Engineer: A leucine on our target, the HD domain-containing protein from Bacillota, touches several side chains of the minibinder's middle helix.

The target sequence is MVYEDIYKIFPEIHEIKDKVLQQKSADALISAMEIGGWDGESVYLAPVTMNWQGCTCSLVEHIRLVTRMCMDDYKHLKKFYQANGVEFEWDIIVCGALLHDLGKFTGFVRRNGVIMHGEDANLLRHPLSGAILAAKAGLPDKIIHLIATHSFEGERSYQTAESAFVRAIDDFVFKCTVYGLKQGPVG

The starting binder is MKKLTKKEKKLDKKHRAKGKKIQKKFGLSEATMEAMLAQILVYRDEPNYDEIAKKQLKLIDKYLAEPNQ

The two are predicted to dock like this:
């Protein structure tokens, strides 16, 4: 995979203002997708979950939805919270939203045209595998922290303003999807 | 919060040592290291936690060893 593949999949990556951060974000995505056996065409087949009956939602489209919602809501939150002493870093929000599910590109794999669970994906869940992949790509501590804490495992962890925000939007989007499908969990 | 057994305390020490190694390798803050350890410890209440923890330590090493590119 090349950077142009990432730019087509996630055009929101261009909203990251720090070009070094943007490049490292693309590097992390390429690395995870190649480990999982995804390419610029097959990556759109990666699911958001295999644990919810009837859910066929695209992982790519889920990530883009969360990112776009975070970008839109940032405009409303910035004015209020800056006036109240809380800072929201734009690049941490956009990069964090784009990379929050990074570990799912290795938790779901494509082998010989078949999509399946990666080896022991339930034992090393995507917040931790994604955090390791982000660390290896040289992403900043705040991004690695956000990835590590974005799901239920991070409920008791320290949160930044940005990590709490991205986590809440991700949870909202997922719950709307699964309750809208009116189906139960698979397992 | 459940009180840890002797086995769980030993496994927590191994996981914490792994977390410190990762923290040093990548220059992570204490908060980030603690967040990553929390991912491992979520299974502490499982009856087979000993098996889960051993597999987790091996999987972490696999991810650390894989090429970044």
């Amino acid at each position: 995979m090349v950077y142009e593949d990432i730019y087509k999949i996630f055009p929101e990556i261009h909203e990251i203002k720090d070009k070094v951060l943007q490049q490292k974000s693309a590097d992390a995505l390429i690395s995870a997708m190649e480990i999982g056996g995804w390419d610029g065409e097959s990556v759109y087949l990666a699911p958001v979950t295999m644990n919810w009956q009837g859910c066929t939602c695209s992982l790519v489209e889920h990530i883009r939805l969360v990112t776009r919602m975070c970008m839109d809501d940032y405009k409303h939150l910035k004015k209020f919270y800056q006036a109240n002493g809380v800072e929201f870093e734009w690049d941490i929000i956009v990069c964090g939203a784009l990379l929050h599910d990074l570990g799912k590109f290795t938790g779901f794999v494509r082998r010989n045209g078949v999509i399946m669970h990666g080896e022991d994906a339930n034992l090393l869940r995507h917040p931790l595998s994604g955090a390791i992949l982000a660390a290896k790509a040289g992403l900043p501590d705040k991004i690695i922290h956000l990835i590590a804490t974005h799901s239920f495992e991070g409920e008791r962890s320290y949160q930044t303003a940005e990590s709490a925000f991205v986590r809440a939007i991700d949870d909202f989007v997922f719950k709307c999807t699964v309750y809208g499908l009116k189906q139960g969990p698979v397992g | 919060m459940k009180k840890l057994t002797k086995k769980e305390k030993k496994l927590d020490k191994k996981h914490r040592a792994k977390g410190k190694k990762i923290q040093k390798k990548f220059g992570l803050s204490e908060a980030t290291m603690e967040a990553m350890l929390a991912q491992i410890l979520v299974y502490r209440d499982e009856p087979n936690y000993d098996e889960i923890a051993k597999k987790q330590l091996k999987l972490i090493d696999k991810y650390l060893a894989e090429p970044n590119q």

Analyst: That is the target's Leu128. Nothing here is measured in a lab: the structures are predicted, and a model's rating of the interface decides each outcome.

Engineer: What does serine in place of the binder's Gln39 do?

Analyst: Predicted affinity is higher. In helix 2, glutamine lies against the target's Pro127, Leu128 and Glu153 and hydrogen-bonds to the Ala148 backbone. Serine gives up Pro127 and Ala148 but bonds to Glu153, so a short hydroxyl seems to suit that carboxylate. This becomes the working design.

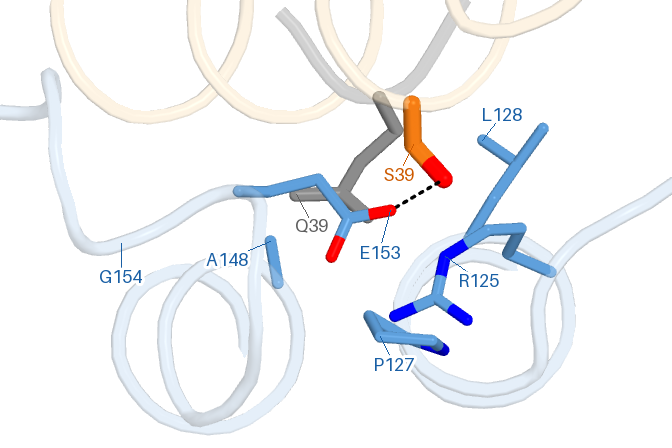
Serine in place of Gln39 near Leu128 and Glu153, with the old side chain gray, the new one orange and target residues blue. Throughout, dashed lines are the polar contacts of just the one model drawn; a bond that most other predictions lack is treated as absent in the text.

Engineer: Next, threonine in place of Ile40 and leucine in place of Ile60?

Analyst: Computed binding is about level. Position 40 loosens on the target's Leu128, and position 60, in helix 3, leaves Leu124 and only grazes Ile132. A new salt bridge from the binder's Glu66 to the target's Lys136 may compensate. Neither change is kept.

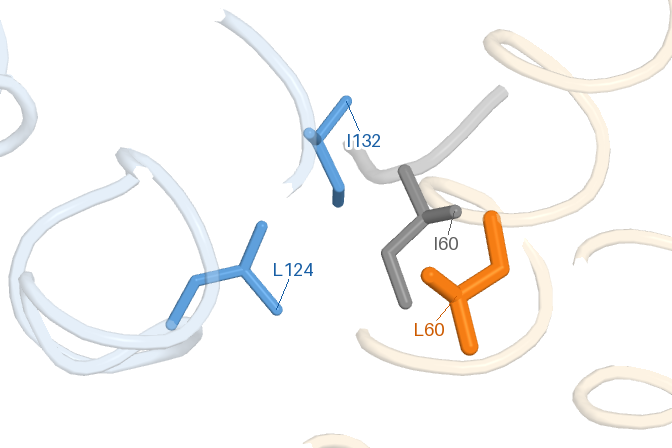
Leucine in place of Ile60, with the target's Leu124 and Ile132.

Engineer: And valine in place of Ile40, with lysine in place of Leu64?

Analyst: The modelled interface deteriorates sharply. Ile40 rests on the target's Leu128, while Leu64 brushes Ile132 and Lys136. This candidate cannot be placed reliably, so there are no new contacts to explain the drop.

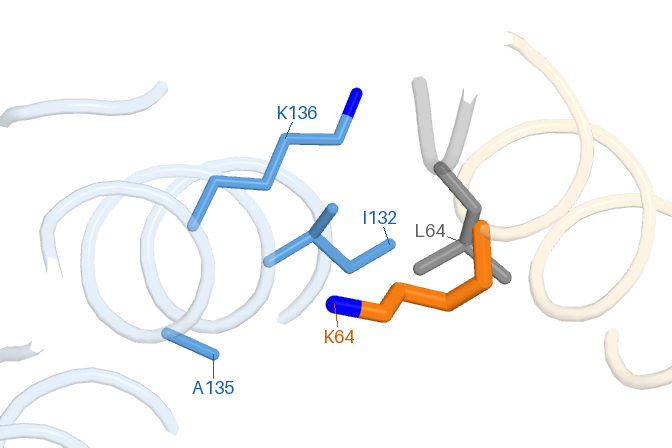
Lysine in place of Leu64, with the target's Ile132, Ala135 and Lys136.

Engineer: What about histidine in place of Thr32 and aspartate in place of Val42, both in helix 2?

Analyst: Predicted affinity is much lower. Histidine keeps the target's Ile144 but loses threonine's hydrogen bond to Asp141 and its contact with His145. Valine sits against Arg125 and Phe152, whereas aspartate hardly reaches Phe152 and brings negative charge near Glu153. Either could be responsible.

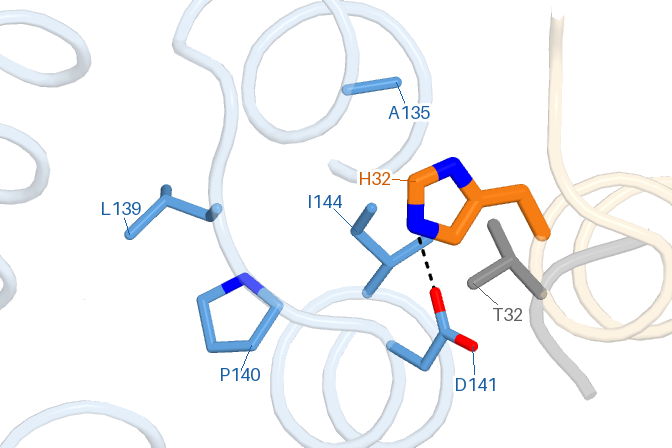
Histidine in place of Thr32 near the target's Asp141 and Ile144, with the old binder overlaid on the new pose.

Engineer: Suppose we have alanine in place of Val42 and isoleucine in place of Ala65?

Analyst: By the score, it is essentially a tie. Alanine trades the target's Arg125 and Phe152 for Glu153, and position 65 loses its backbone bond to Lys136. The binder's Tyr43 gains a bond to Glu153, perhaps balancing that. The working design stands.

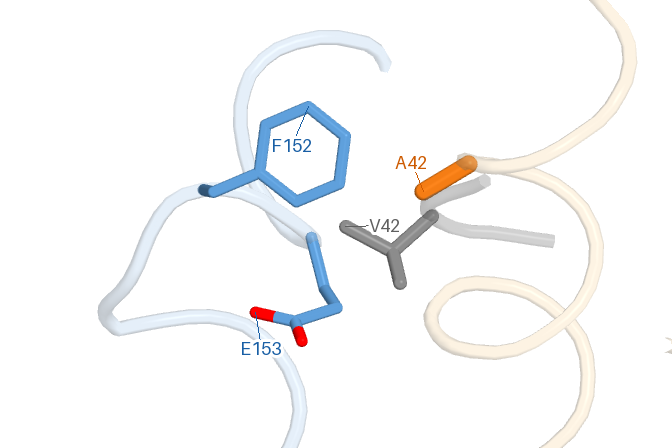
Alanine in place of Val42 near the target's Phe152 and Glu153, with the old binder overlaid on the new pose.

Engineer: How about tryptophan in place of both Ile40 and Leu64?

Analyst: Computed binding goes down steeply. Position 40 still meets the target's Leu128, and Trp64 covers Ile132, Ala135 and Lys136 more fully than leucine. However, the binder's Ile60 loses Ile132, so the large rings may disturb neighbouring packing.

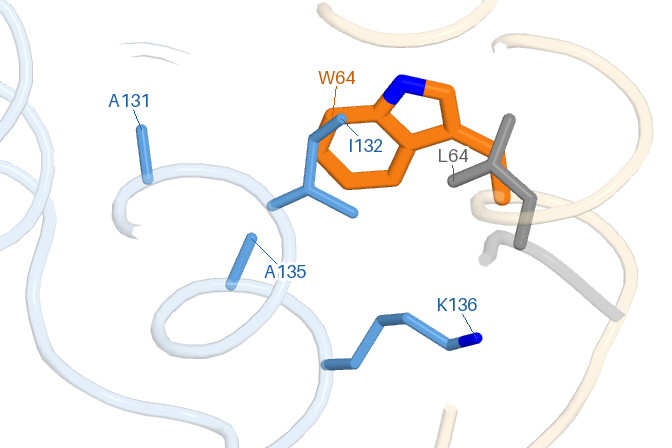
Tryptophan in place of Leu64, with the target's Ile132, Ala135 and Lys136.

Engineer: In helix 3, proline in place of Ile52, valine in place of Leu64 and proline in place of Ala65?

Analyst: That candidate is far inferior by the score. Position 52 stays marginal at the target's Leu123. Val64 settles on Ile132 as the binder's Ile60 leaves it, and position 65 loses its bond to Lys136. Proline lacks a backbone hydrogen donor and may distort the helix, though no change is isolated.

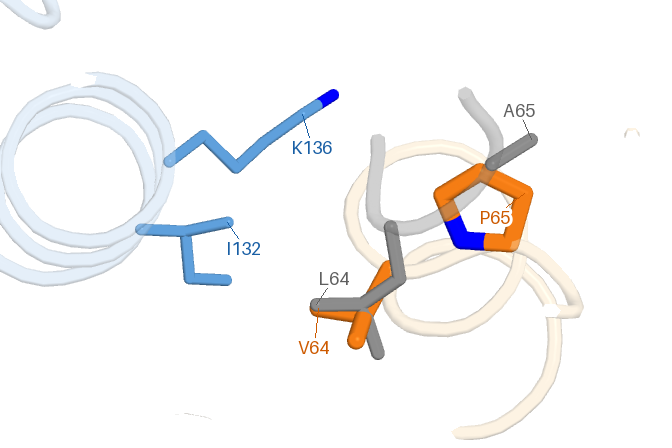
Valine in place of Leu64 and proline in place of Ala65, with the target's Ile132 and Lys136.

Engineer: What if alanine in place of Val42 comes with arginine in place of Tyr63?

Analyst: The modelled interface improves. Ala42 again touches the target's Glu153. Tyrosine's bonds to Thr106 and Asp120 give way to arginine's bond with the Glu119 backbone, while Leu124 stays in contact and Ile132 joins it. A long, positive side chain plausibly suits this greasy patch with its acidic edge, although neither change appears alone. Both enter the working design.

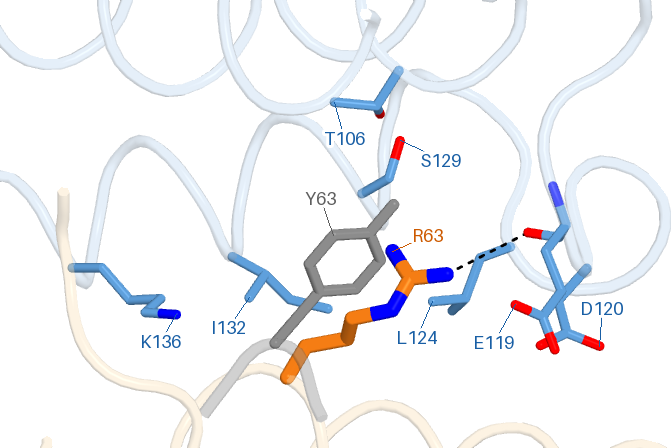
Arginine in place of Tyr63, with the target's Glu119, Asp120, Leu124 and Ile132.

Engineer: Now leucine in place of His15, asparagine in place of Ala31 and lysine in place of Ala38?

Analyst: Computed binding goes up, and the pose shifts. Position 15, in helix 1, has no lasting target contact either way. In helix 2, position 31 moves from the target's Asp141 to Tyr158. Where Ala38 hardly reaches, lysine lies along Glu153 and bonds to Ser157 and the Glu155 backbone. The credit cannot be divided, and all three are carried forward.

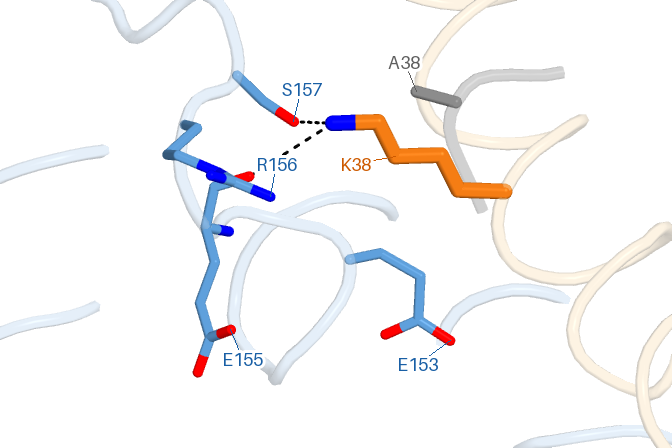
Lysine in place of Ala38, with the target's Glu153, Glu155, Arg156 and Ser157.

Engineer: What does phenylalanine in place of Met36 do?

Analyst: Predicted affinity is lower. From helix 2, methionine fits against the target's Leu128 and Ala131. The ring keeps both and adds Ile132, Ile144 and Ala148, so the contacts alone don't explain the loss. Perhaps this hollow needs a slimmer, flexible chain.

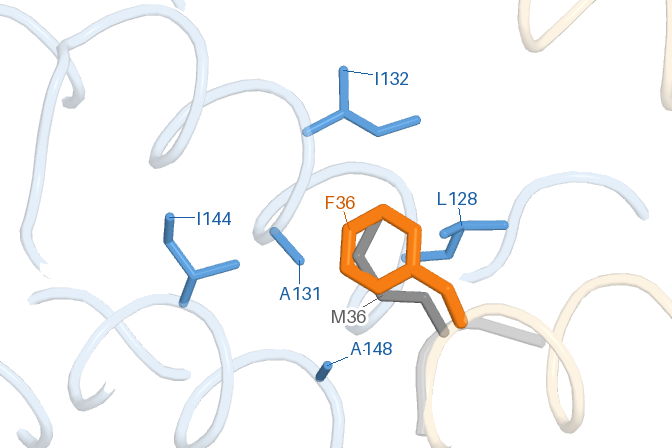
Phenylalanine in place of Met36, with the target's Leu128, Ala131, Ile132, Ile144 and Ala148.

Engineer: And tryptophan in place of Met36?

Analyst: The modelled interface deteriorates greatly. Tryptophan bonds to the target's Leu128 backbone and touches Ile132 but loses Ala131. The binder's Ala35 leaves Ala148, and its Lys38 leaves Glu153 and Ser157. With the larger ring faring worse, crowding is the likely cause, and methionine stays.

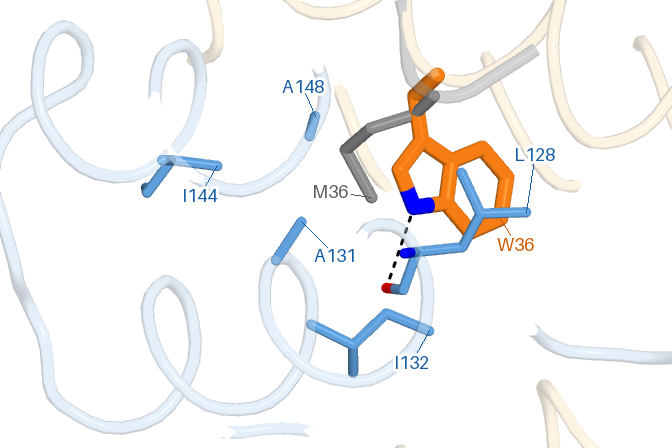
Tryptophan in place of Met36, with the target's Leu128, Ala131 and Ile132.

Engineer: What about isoleucine in place of Lys38?

Analyst: Computed binding hardly moves. Isoleucine rests on the target's Glu153 and Arg156 without lysine's hydrogen bonds, which suggests those bonds are dispensable or replaceable by packing. The working design keeps lysine.

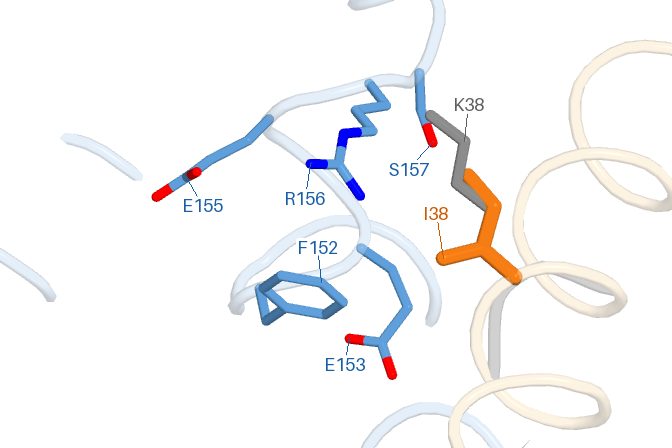
Isoleucine in place of Lys38, with the target's Glu153, Arg156 and Ser157.

Engineer: Around the end of helix 3, arginine in place of Leu64, aspartate in place of Ala65 and lysine in place of Glu66?

Analyst: Predicted affinity is about the same. Arg64 only skims the target's Ile132 and Lys136, losing leucine's packing and backbone bond, and Asp65 makes no steady contact. Lys66 leaves the target's Ile35 but retains the backbone bond to Lys136. This end evidently tolerates some charge, but none of these changes is adopted.

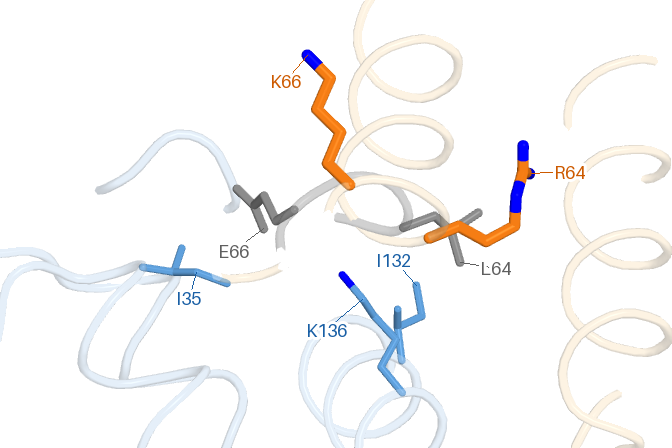
Arginine in place of Leu64 and lysine in place of Glu66, with the target's Ile35, Ile132 and Lys136.

Engineer: Then methionine in place of Asn31 and alanine in place of Leu59?

Analyst: The score shows no real difference. Methionine adds the target's His145 and Thr160 to Tyr158, while alanine, in helix 3, still meets Asp120, Leu123 and Leu124. Leucine's bulk may be unnecessary there, unless the changes offset each other. The working design is unchanged.

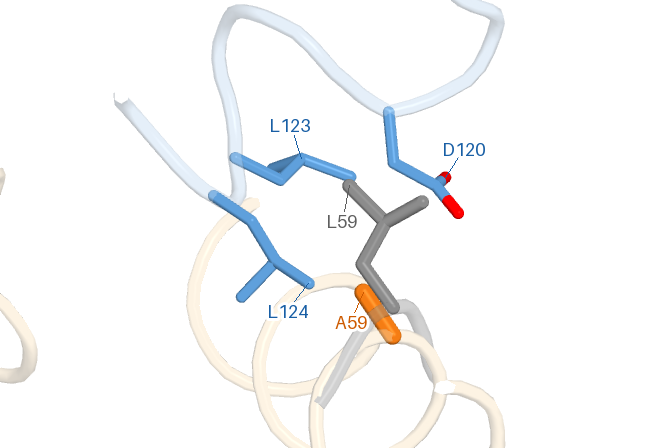
Alanine in place of Leu59, with the target's Asp120, Leu123 and Leu124.

Engineer: How about valine in place of Phe26, proline in place of Ala35 and isoleucine in place of Leu59?

Analyst: This candidate is inferior by the score. Valine, in helix 1, loses the ring's hold on the target's Ala135 and Lys136. Proline swaps Ala148 for His145, and Ile59 keeps leucine's partners. The pose shifts and the binder's Ser29 loses its bonds to Asp141, so the first two changes are likelier causes, though unproven.

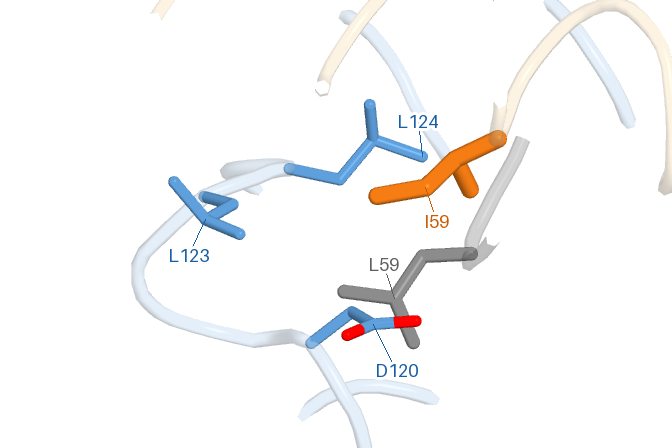
Isoleucine in place of Leu59, with the target's Asp120, Leu123 and Leu124.

Engineer: And tyrosine in place of Gln56, with lysine in place of Leu64?

Analyst: Computed binding goes down heavily. Glutamine's bond from helix 3 to the target's Leu123 backbone disappears as tyrosine turns to Leu124 and Leu128. Lys64 leaves Ile132 and Lys136, and the pose shifts. Both candidates with Lys64 fare badly, but each has another change, and the one with Arg64 holds level, so charge alone is a weak explanation.

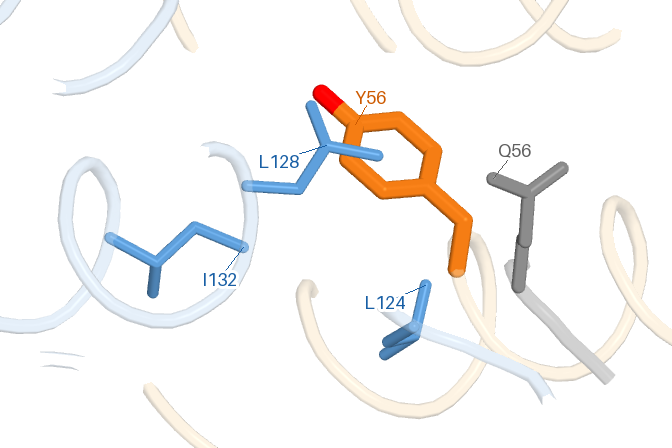
Tyrosine in place of Gln56 near the target's Leu124, Leu128 and Ile132, with the old binder overlaid on the new pose.

Engineer: Which design comes out best overall?

Analyst: The working design with Leu15, Asn31, Lys38, Ser39, Ala42 and Arg63. It is far superior to the start by the score, and its predicted interface is confident.

Its sequence is MKKLTKKEKKLDKKLRAKGKKIQKKFGLSENTMEAMLKSILAYRDEPNYDEIAKKQLKLIDKRLAEPNQ

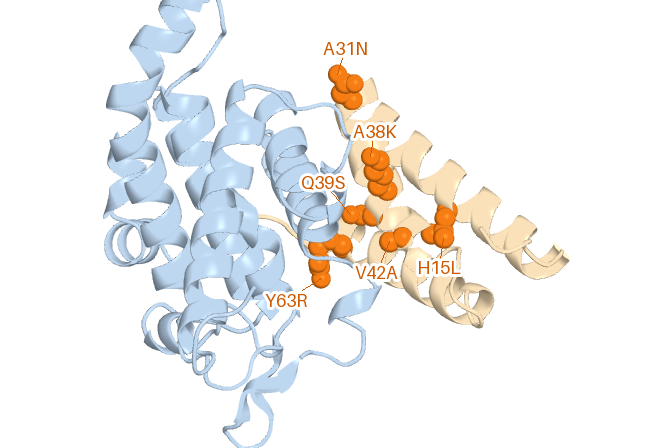
The whole final complex, with the target pale blue, the binder pale orange and side chains that differ from the start as orange spheres.

Engineer: So what does this target want from a binder?

Analyst: The predictions favor a snug hydrophobic centre with polar anchors around it. Flexible Met36, with Ile40 and Ile60, covers the target's Leu128, and small, polar Ser39 bonds to Glu153. The binder's Ser29 and Thr32 offer hydroxyls to the target's Asp141, its Gln56 bonds to the Leu123 backbone, and its aromatic Phe26 covers Ala135 and Lys136. Long Arg63 spans the target's Leu124 and Ile132, bonding to Thr106 and Ser129 in the final model. Binder positions 31, 38 and 59 appear more forgiving.

The clearest thing to avoid is an aromatic ring at position 36. With less certainty, since they come in combinations, the predictions also disfavor helical prolines, tryptophans at 40 and 64, lysine at 64, aspartate at 42, and rings replacing the hydrogen-bonding side chains at 32 and 56.